The starting design is a nanobody that lies against a largely helical face of a DUF6477 family protein from Shimia.

Target sequence: MQDILAKLDRLNRPRLLVRAAKAGATEYARDQDLRRHISHRNLPQYSEALSYLYELENTVDQQRRNGSAAYSIVKHIDLLIAMLGEAQLLRATQSF

Starting nanobody: EVQLVESGGGLVQAGGSLRLSCVASGIDIGTAPIAWYRQPPGNERDWVATIIRTKLWYADSVKGRFTVSRDNAKNTLYLQMNSLEPEDTATYYCWDILNDIWGQGTLVTVSS

Numbering runs sequentially along each chain, rather than by an antibody scheme. All structures and outcomes here are computed, and none is measured.

In CDR2, T50, I52, R53, K55 and W57 gather around target Y52, E55 and L56, with R53 forming a salt bridge to E55. P33 in CDR1 rests on target L56 and T59, and L98 in CDR3 covers target T59 and V60. Framework residues Y37, D46 and W47 meet a target loop at S39, R41 and H40, respectively. This design is the initial incumbent, the best so far, on which each new design is built and against which it is judged.

With I52F/K55R, predicted affinity falls sharply. Binder I52 had nestled among target Y52, E55 and L56, with K55 alongside E55, but the variant cannot be placed reliably. A phenyl ring may be too bulky for that niche, though the arginine could share the blame.

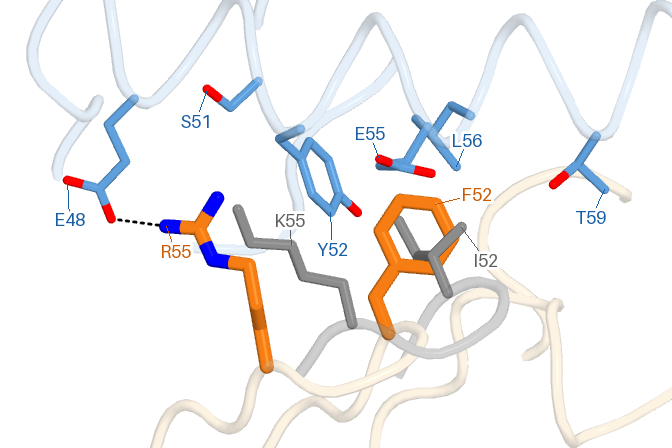
I52F/K55R near target Y52, E55 and L56, with old side chains gray, new ones orange and target residues blue. These views use one predicted model apiece and draw its polar contacts as dashes; the text goes by what most predictions agree on, which may be fewer bonds.

A59Y leaves predicted affinity about where it was. Neither alanine nor tyrosine at this CDR2 position makes lasting contact with the target. Binder T50 gains a hydrogen bond to target Y52 and binder I97 meets target L56, without evident benefit, so the starting design stays.

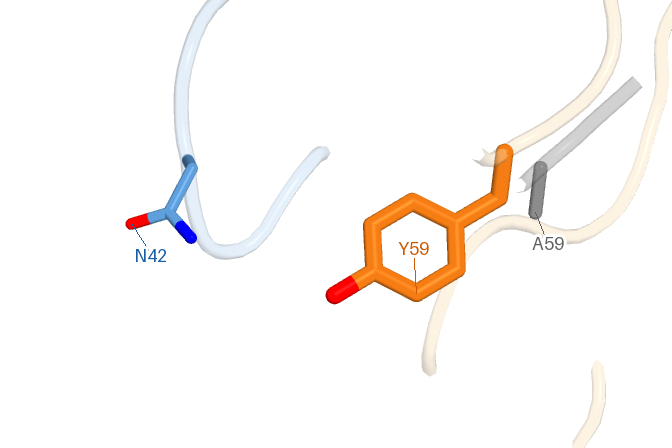
A59Y beside target N42.

R53G/W57Y lowers predicted affinity. Glycine removes the side chain that paired with target E55 and lay against N58, while tyrosine offers a smaller ring where W57 covered target Y52 and E55. With no dependable pose to inspect, the cause remains open.

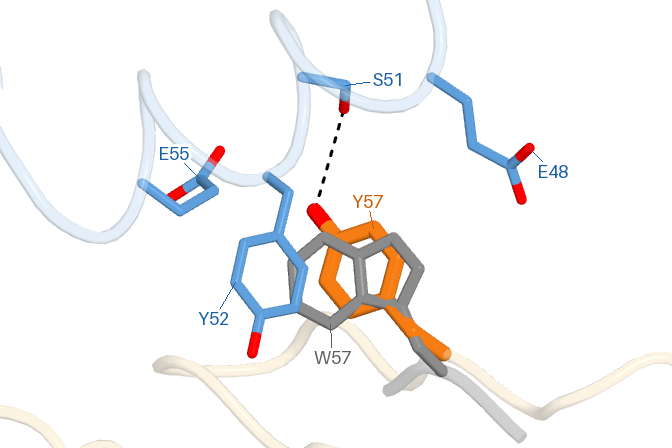
W57Y with target S51, Y52 and E55.

For T50S/W57P, predicted affinity is essentially unchanged. Serine keeps threonine's contact with target Y52 and adds a hydrogen bond, whereas proline only grazes that ring. Binder Y37 and W95 pick up contacts with target H40 and H37, respectively. Gains may be offsetting losses, but the tryptophan at 57 appears replaceable in this setting.

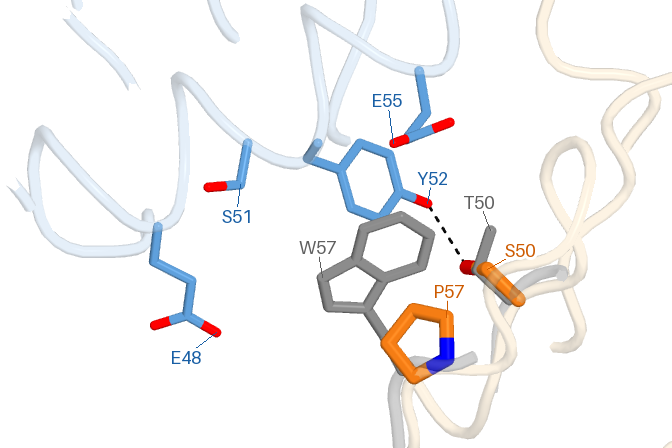
T50S/W57P near target Y52 and E55.

Predicted affinity rises with T50S/N99G. S50 again touches and hydrogen-bonds to target Y52, and binder I97 settles against target L56. In CDR3, N99 had only brushed target A70 and K75, and glycine makes no stable contact. The smaller serine may fit better beside the tyrosine, or glycine may relax the loop; the two effects cannot be separated. This design becomes the incumbent.

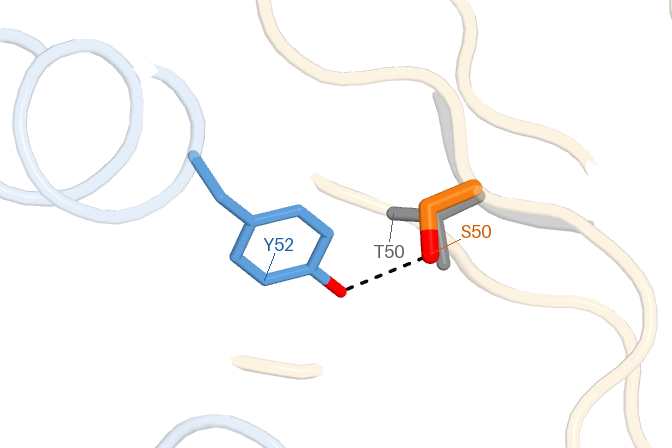
T50S next to target Y52.

A59Y, now on the T50S/N99G background, raises predicted affinity greatly. Where alanine reached nothing, tyrosine lies against target H40. Binder D46 also meets H40 and hydrogen-bonds to the target's R41 backbone, while W47 shifts from target H40 to I38. Binder R53 loses its packing against target E55 and N58 but keeps the salt bridge. The ring seems to help seat the target loop against the framework, and since the same swap was neutral earlier, its value depends on the background. The incumbent is now T50S/A59Y/N99G.

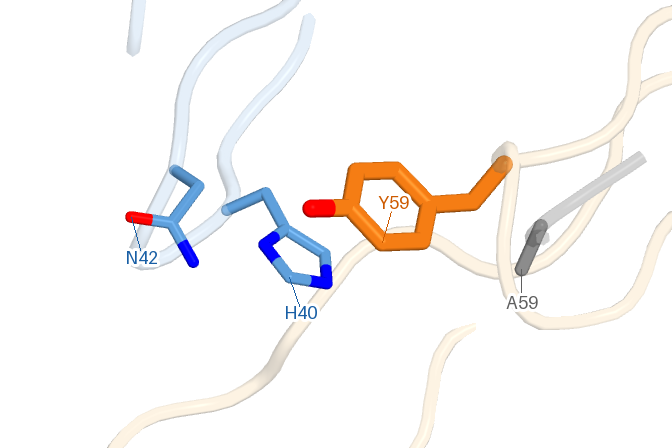
A59Y with target H40 and N42.

P33N makes no real difference to predicted affinity. Proline touched target L56 and T59, and asparagine holds only L56. Binder L98 also reaches that leucine and binder Y59 hydrogen-bonds to the target's N42 backbone, perhaps compensating. The swap is not kept.

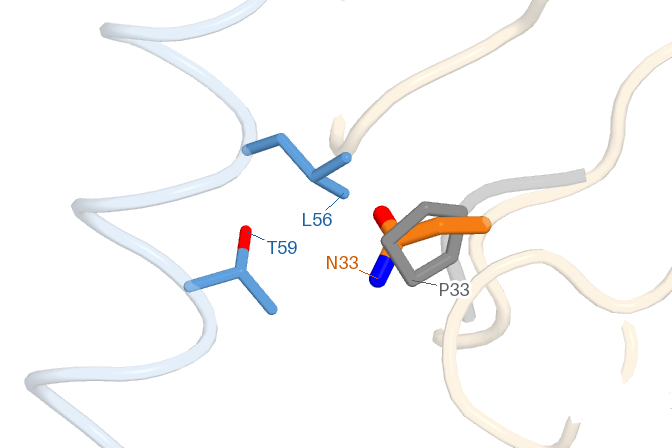
P33N with target L56 and T59.

Predicted affinity holds level with G30S. Neither residue at this CDR1 position engages the target, so the added hydroxyl has no partner there, and the incumbent stands.

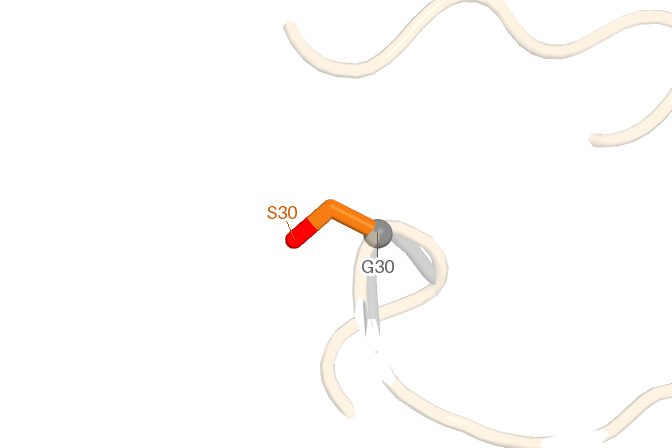
G30S, with no target residue close enough to draw.

I52N/W95Y brings a steep fall in predicted affinity, and the model finds no trustworthy pose. Binder W95 had only skimmed target R36 and H37, whereas I52 sat among target Y52, E55 and L56. A polar amide in that largely nonpolar niche is the natural suspect, although replacing W95 could also disturb the nanobody itself.

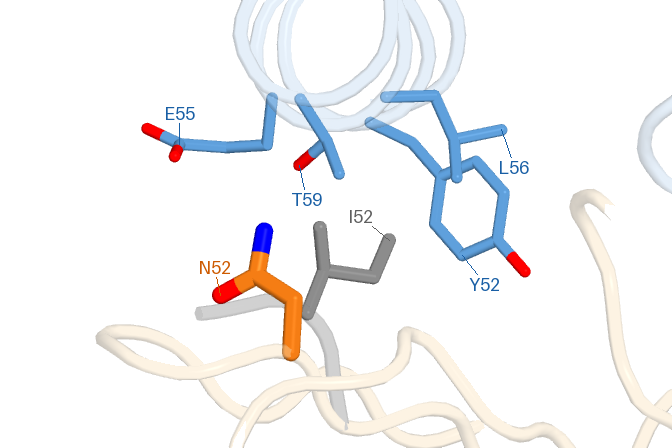
I52N, laid onto the earlier design's pose, with target Y52, E55 and L56.

With L98W, predicted affinity drops. Leucine lay against target T59, V60 and K75. Tryptophan spreads over L56, V60, K75 and L79 and hydrogen-bonds to T59 and, through its backbone, to K75. Binder K63 even gains a salt bridge to target E48. These richer contacts do not account for the loss; possibly the large ring fits only with strain.

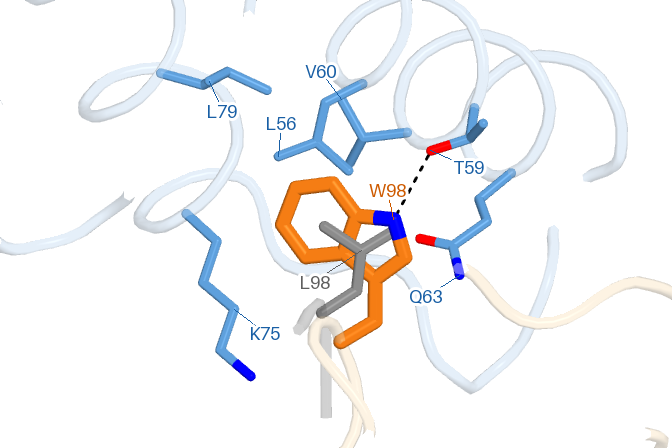
L98W among target L56, T59, V60, K75 and L79.

Y59F/I97M cuts predicted affinity heavily. Phenylalanine still rests on target H40, and methionine keeps isoleucine's contact with target L56 while extending to Y52, so the contacts offer little explanation. The missing hydroxyl or the longer, more flexible side chain might matter, but neither swap is tested alone.

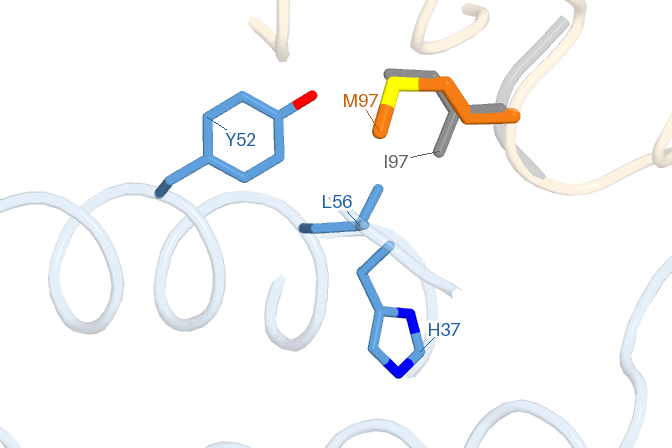
I97M with target H37, Y52 and L56.

Predicted affinity falls a long way with A35P/L98I. Binder position 35 remains at the fringe of target Y52, while isoleucine at 98 retains target V60 but loses T59 and K75. Branching closer to the backbone may spoil the fit, and proline at 35 could distort the strand leaving CDR1.

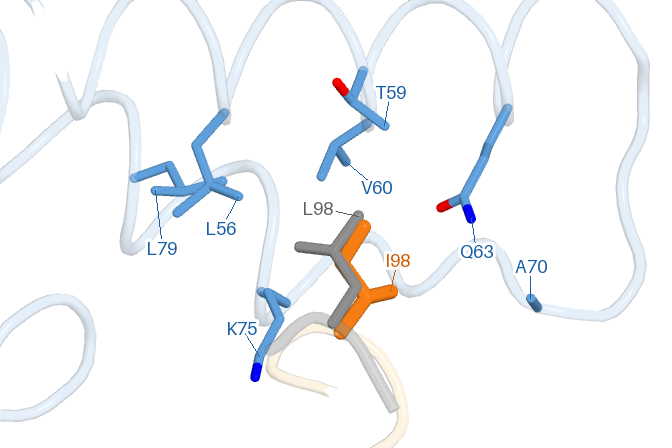
L98I with target T59, V60 and K75.

I52R on its own produces a large fall in predicted affinity. Although target E55 is nearby as a possible charge partner, no reliable pose emerges. Together with the phenylalanine and asparagine variants, this suggests that the space among target Y52, E55 and L56 needs a compact hydrophobic side chain.

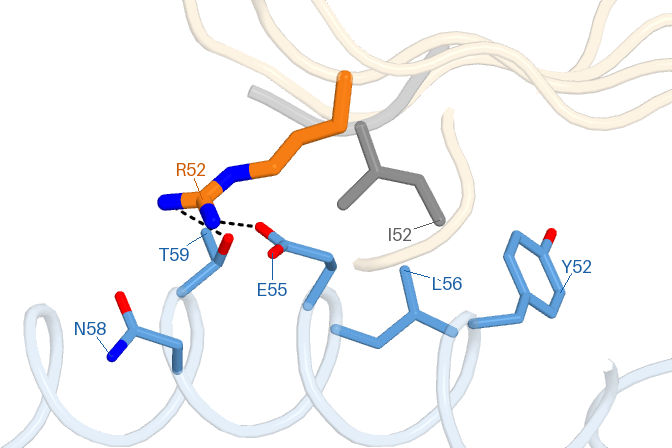
I52R with target Y52, E55 and L56.

Under R53K/Y59V, predicted affinity declines. Lysine gives up the salt bridge to target E55 and hardly reaches N58, T59 and Q62. Valine still touches target H40, but binder D46 loses its hydrogen bond to the target's R41 backbone and binder W47 leaves target Y52. The smaller residue at 59 may support this region less well, though either swap could be responsible.

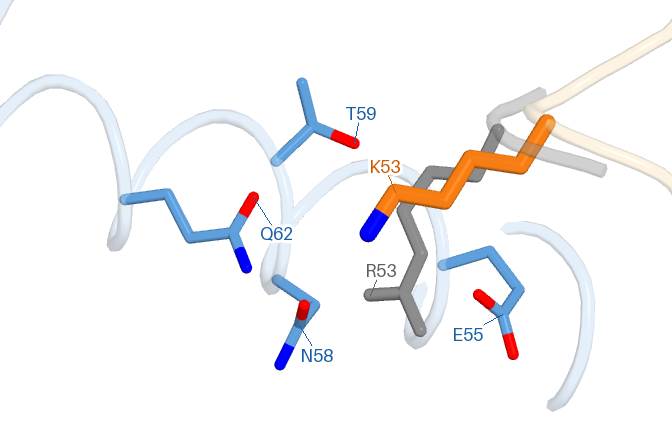
R53K with target E55, N58, T59 and Q62.

R53F keeps predicted affinity much the same. The salt bridge to target E55 disappears, and the ring lies on target T59 and Q62 instead. Packing can apparently stand in for the charge pair, which weakens the case that losing the bridge alone explains the earlier falls. The incumbent keeps its arginine.

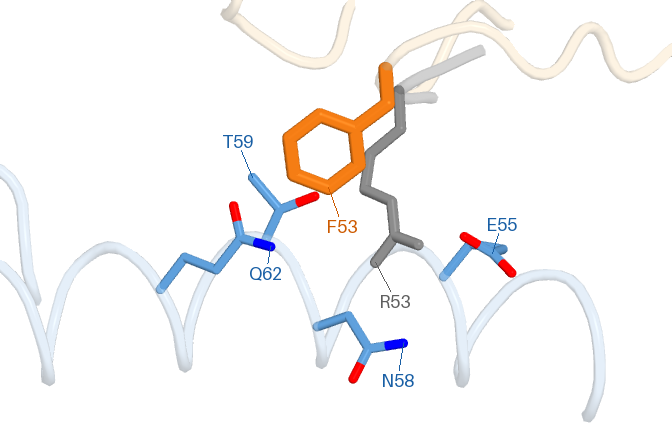
R53F with target E55, T59 and Q62.

There is no appreciable shift in predicted affinity with P33S. Serine makes only glancing contact with target L56 and T59, where proline sat snugly, while binder Y59 gains hydrogen bonds to target H40 and the N42 backbone. As with asparagine, position 33 seems tolerant, and proline stays.

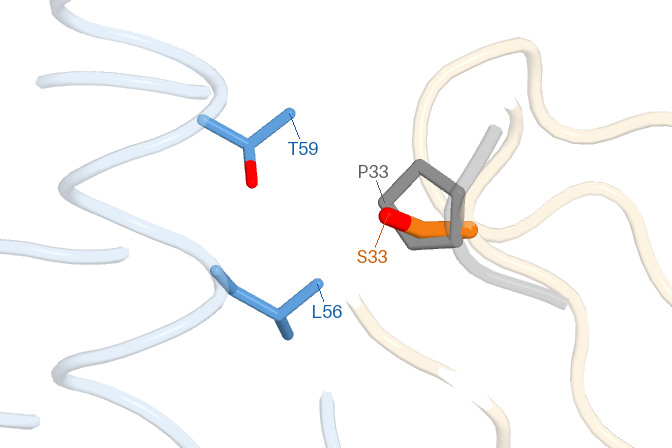
P33S with target L56 and T59.

W95R/L98E sends predicted affinity far down. Arginine loses tryptophan's faint contact with target R36 and H37. Glutamate hydrogen-bonds to target T59 and Q63 but abandons leucine's packing on V60 and K75. Binder Y37 also releases target S39, and binder W47 releases target Y52. A carboxylate probably suits the nonpolar patch poorly, and arginine may be unwelcome near target R36, but their contributions are entangled.

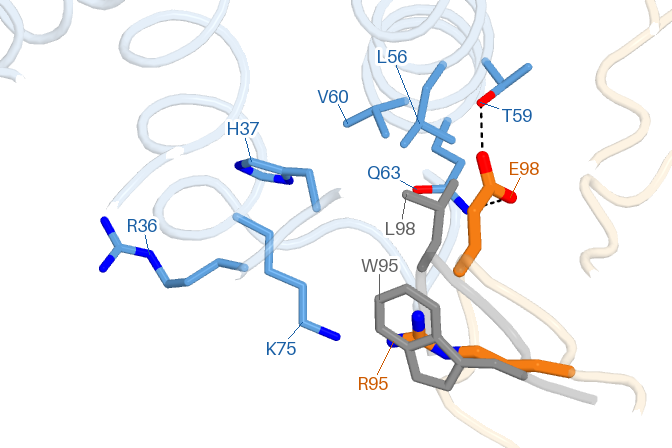
W95R/L98E with target R36, H37, T59, V60 and Q63.

The best design overall is T50S/A59Y/N99G, with a confidently modelled interface and a predicted affinity far above that of the start.

Its sequence: EVQLVESGGGLVQAGGSLRLSCVASGIDIGTAPIAWYRQPPGNERDWVASIIRTKLWYYDSVKGRFTVSRDNAKNTLYLQMNSLEPEDTATYYCWDILGDIWGQGTLVTVSS

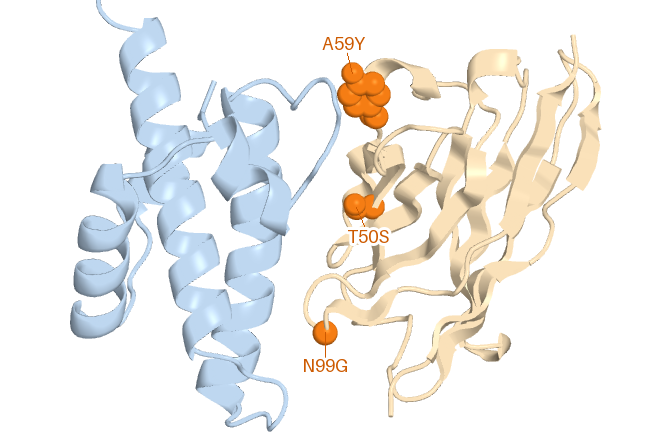
The whole final complex, target pale blue and binder pale orange, with side chains that differ from the start as orange spheres.

Against this target, the predictions favor a binder that holds both the helix from Y52 to V60 and the loop from I38 to R41. On the helix, they favor compact aliphatic side chains: isoleucine at binder 52 among target Y52, E55 and L56, and leucine at 98 over target T59, V60 and K75. Binder I97 adds cover for target L56. Serine at 50, hydrogen-bonded to target Y52, and glycine at 99 are favored as a pair. On that background the loop is best met by tyrosine at binder 59 against target H40, alongside framework Y37, D46 and W47, which hydrogen-bond to the loop's backbone, with D46 also pairing with target R41.

Binder positions 30 and 33 accept the small polar residues tried, and 53 takes arginine or phenylalanine. Binder D60 sits near the like charge of target E48, a possible liability left untested. The predictions argue against arginine at 52 and tryptophan at 98 and, less directly, against other bulky or polar residues at 52 and a charged or beta-branched one at 98. Extra contacts alone do not reliably raise predicted affinity.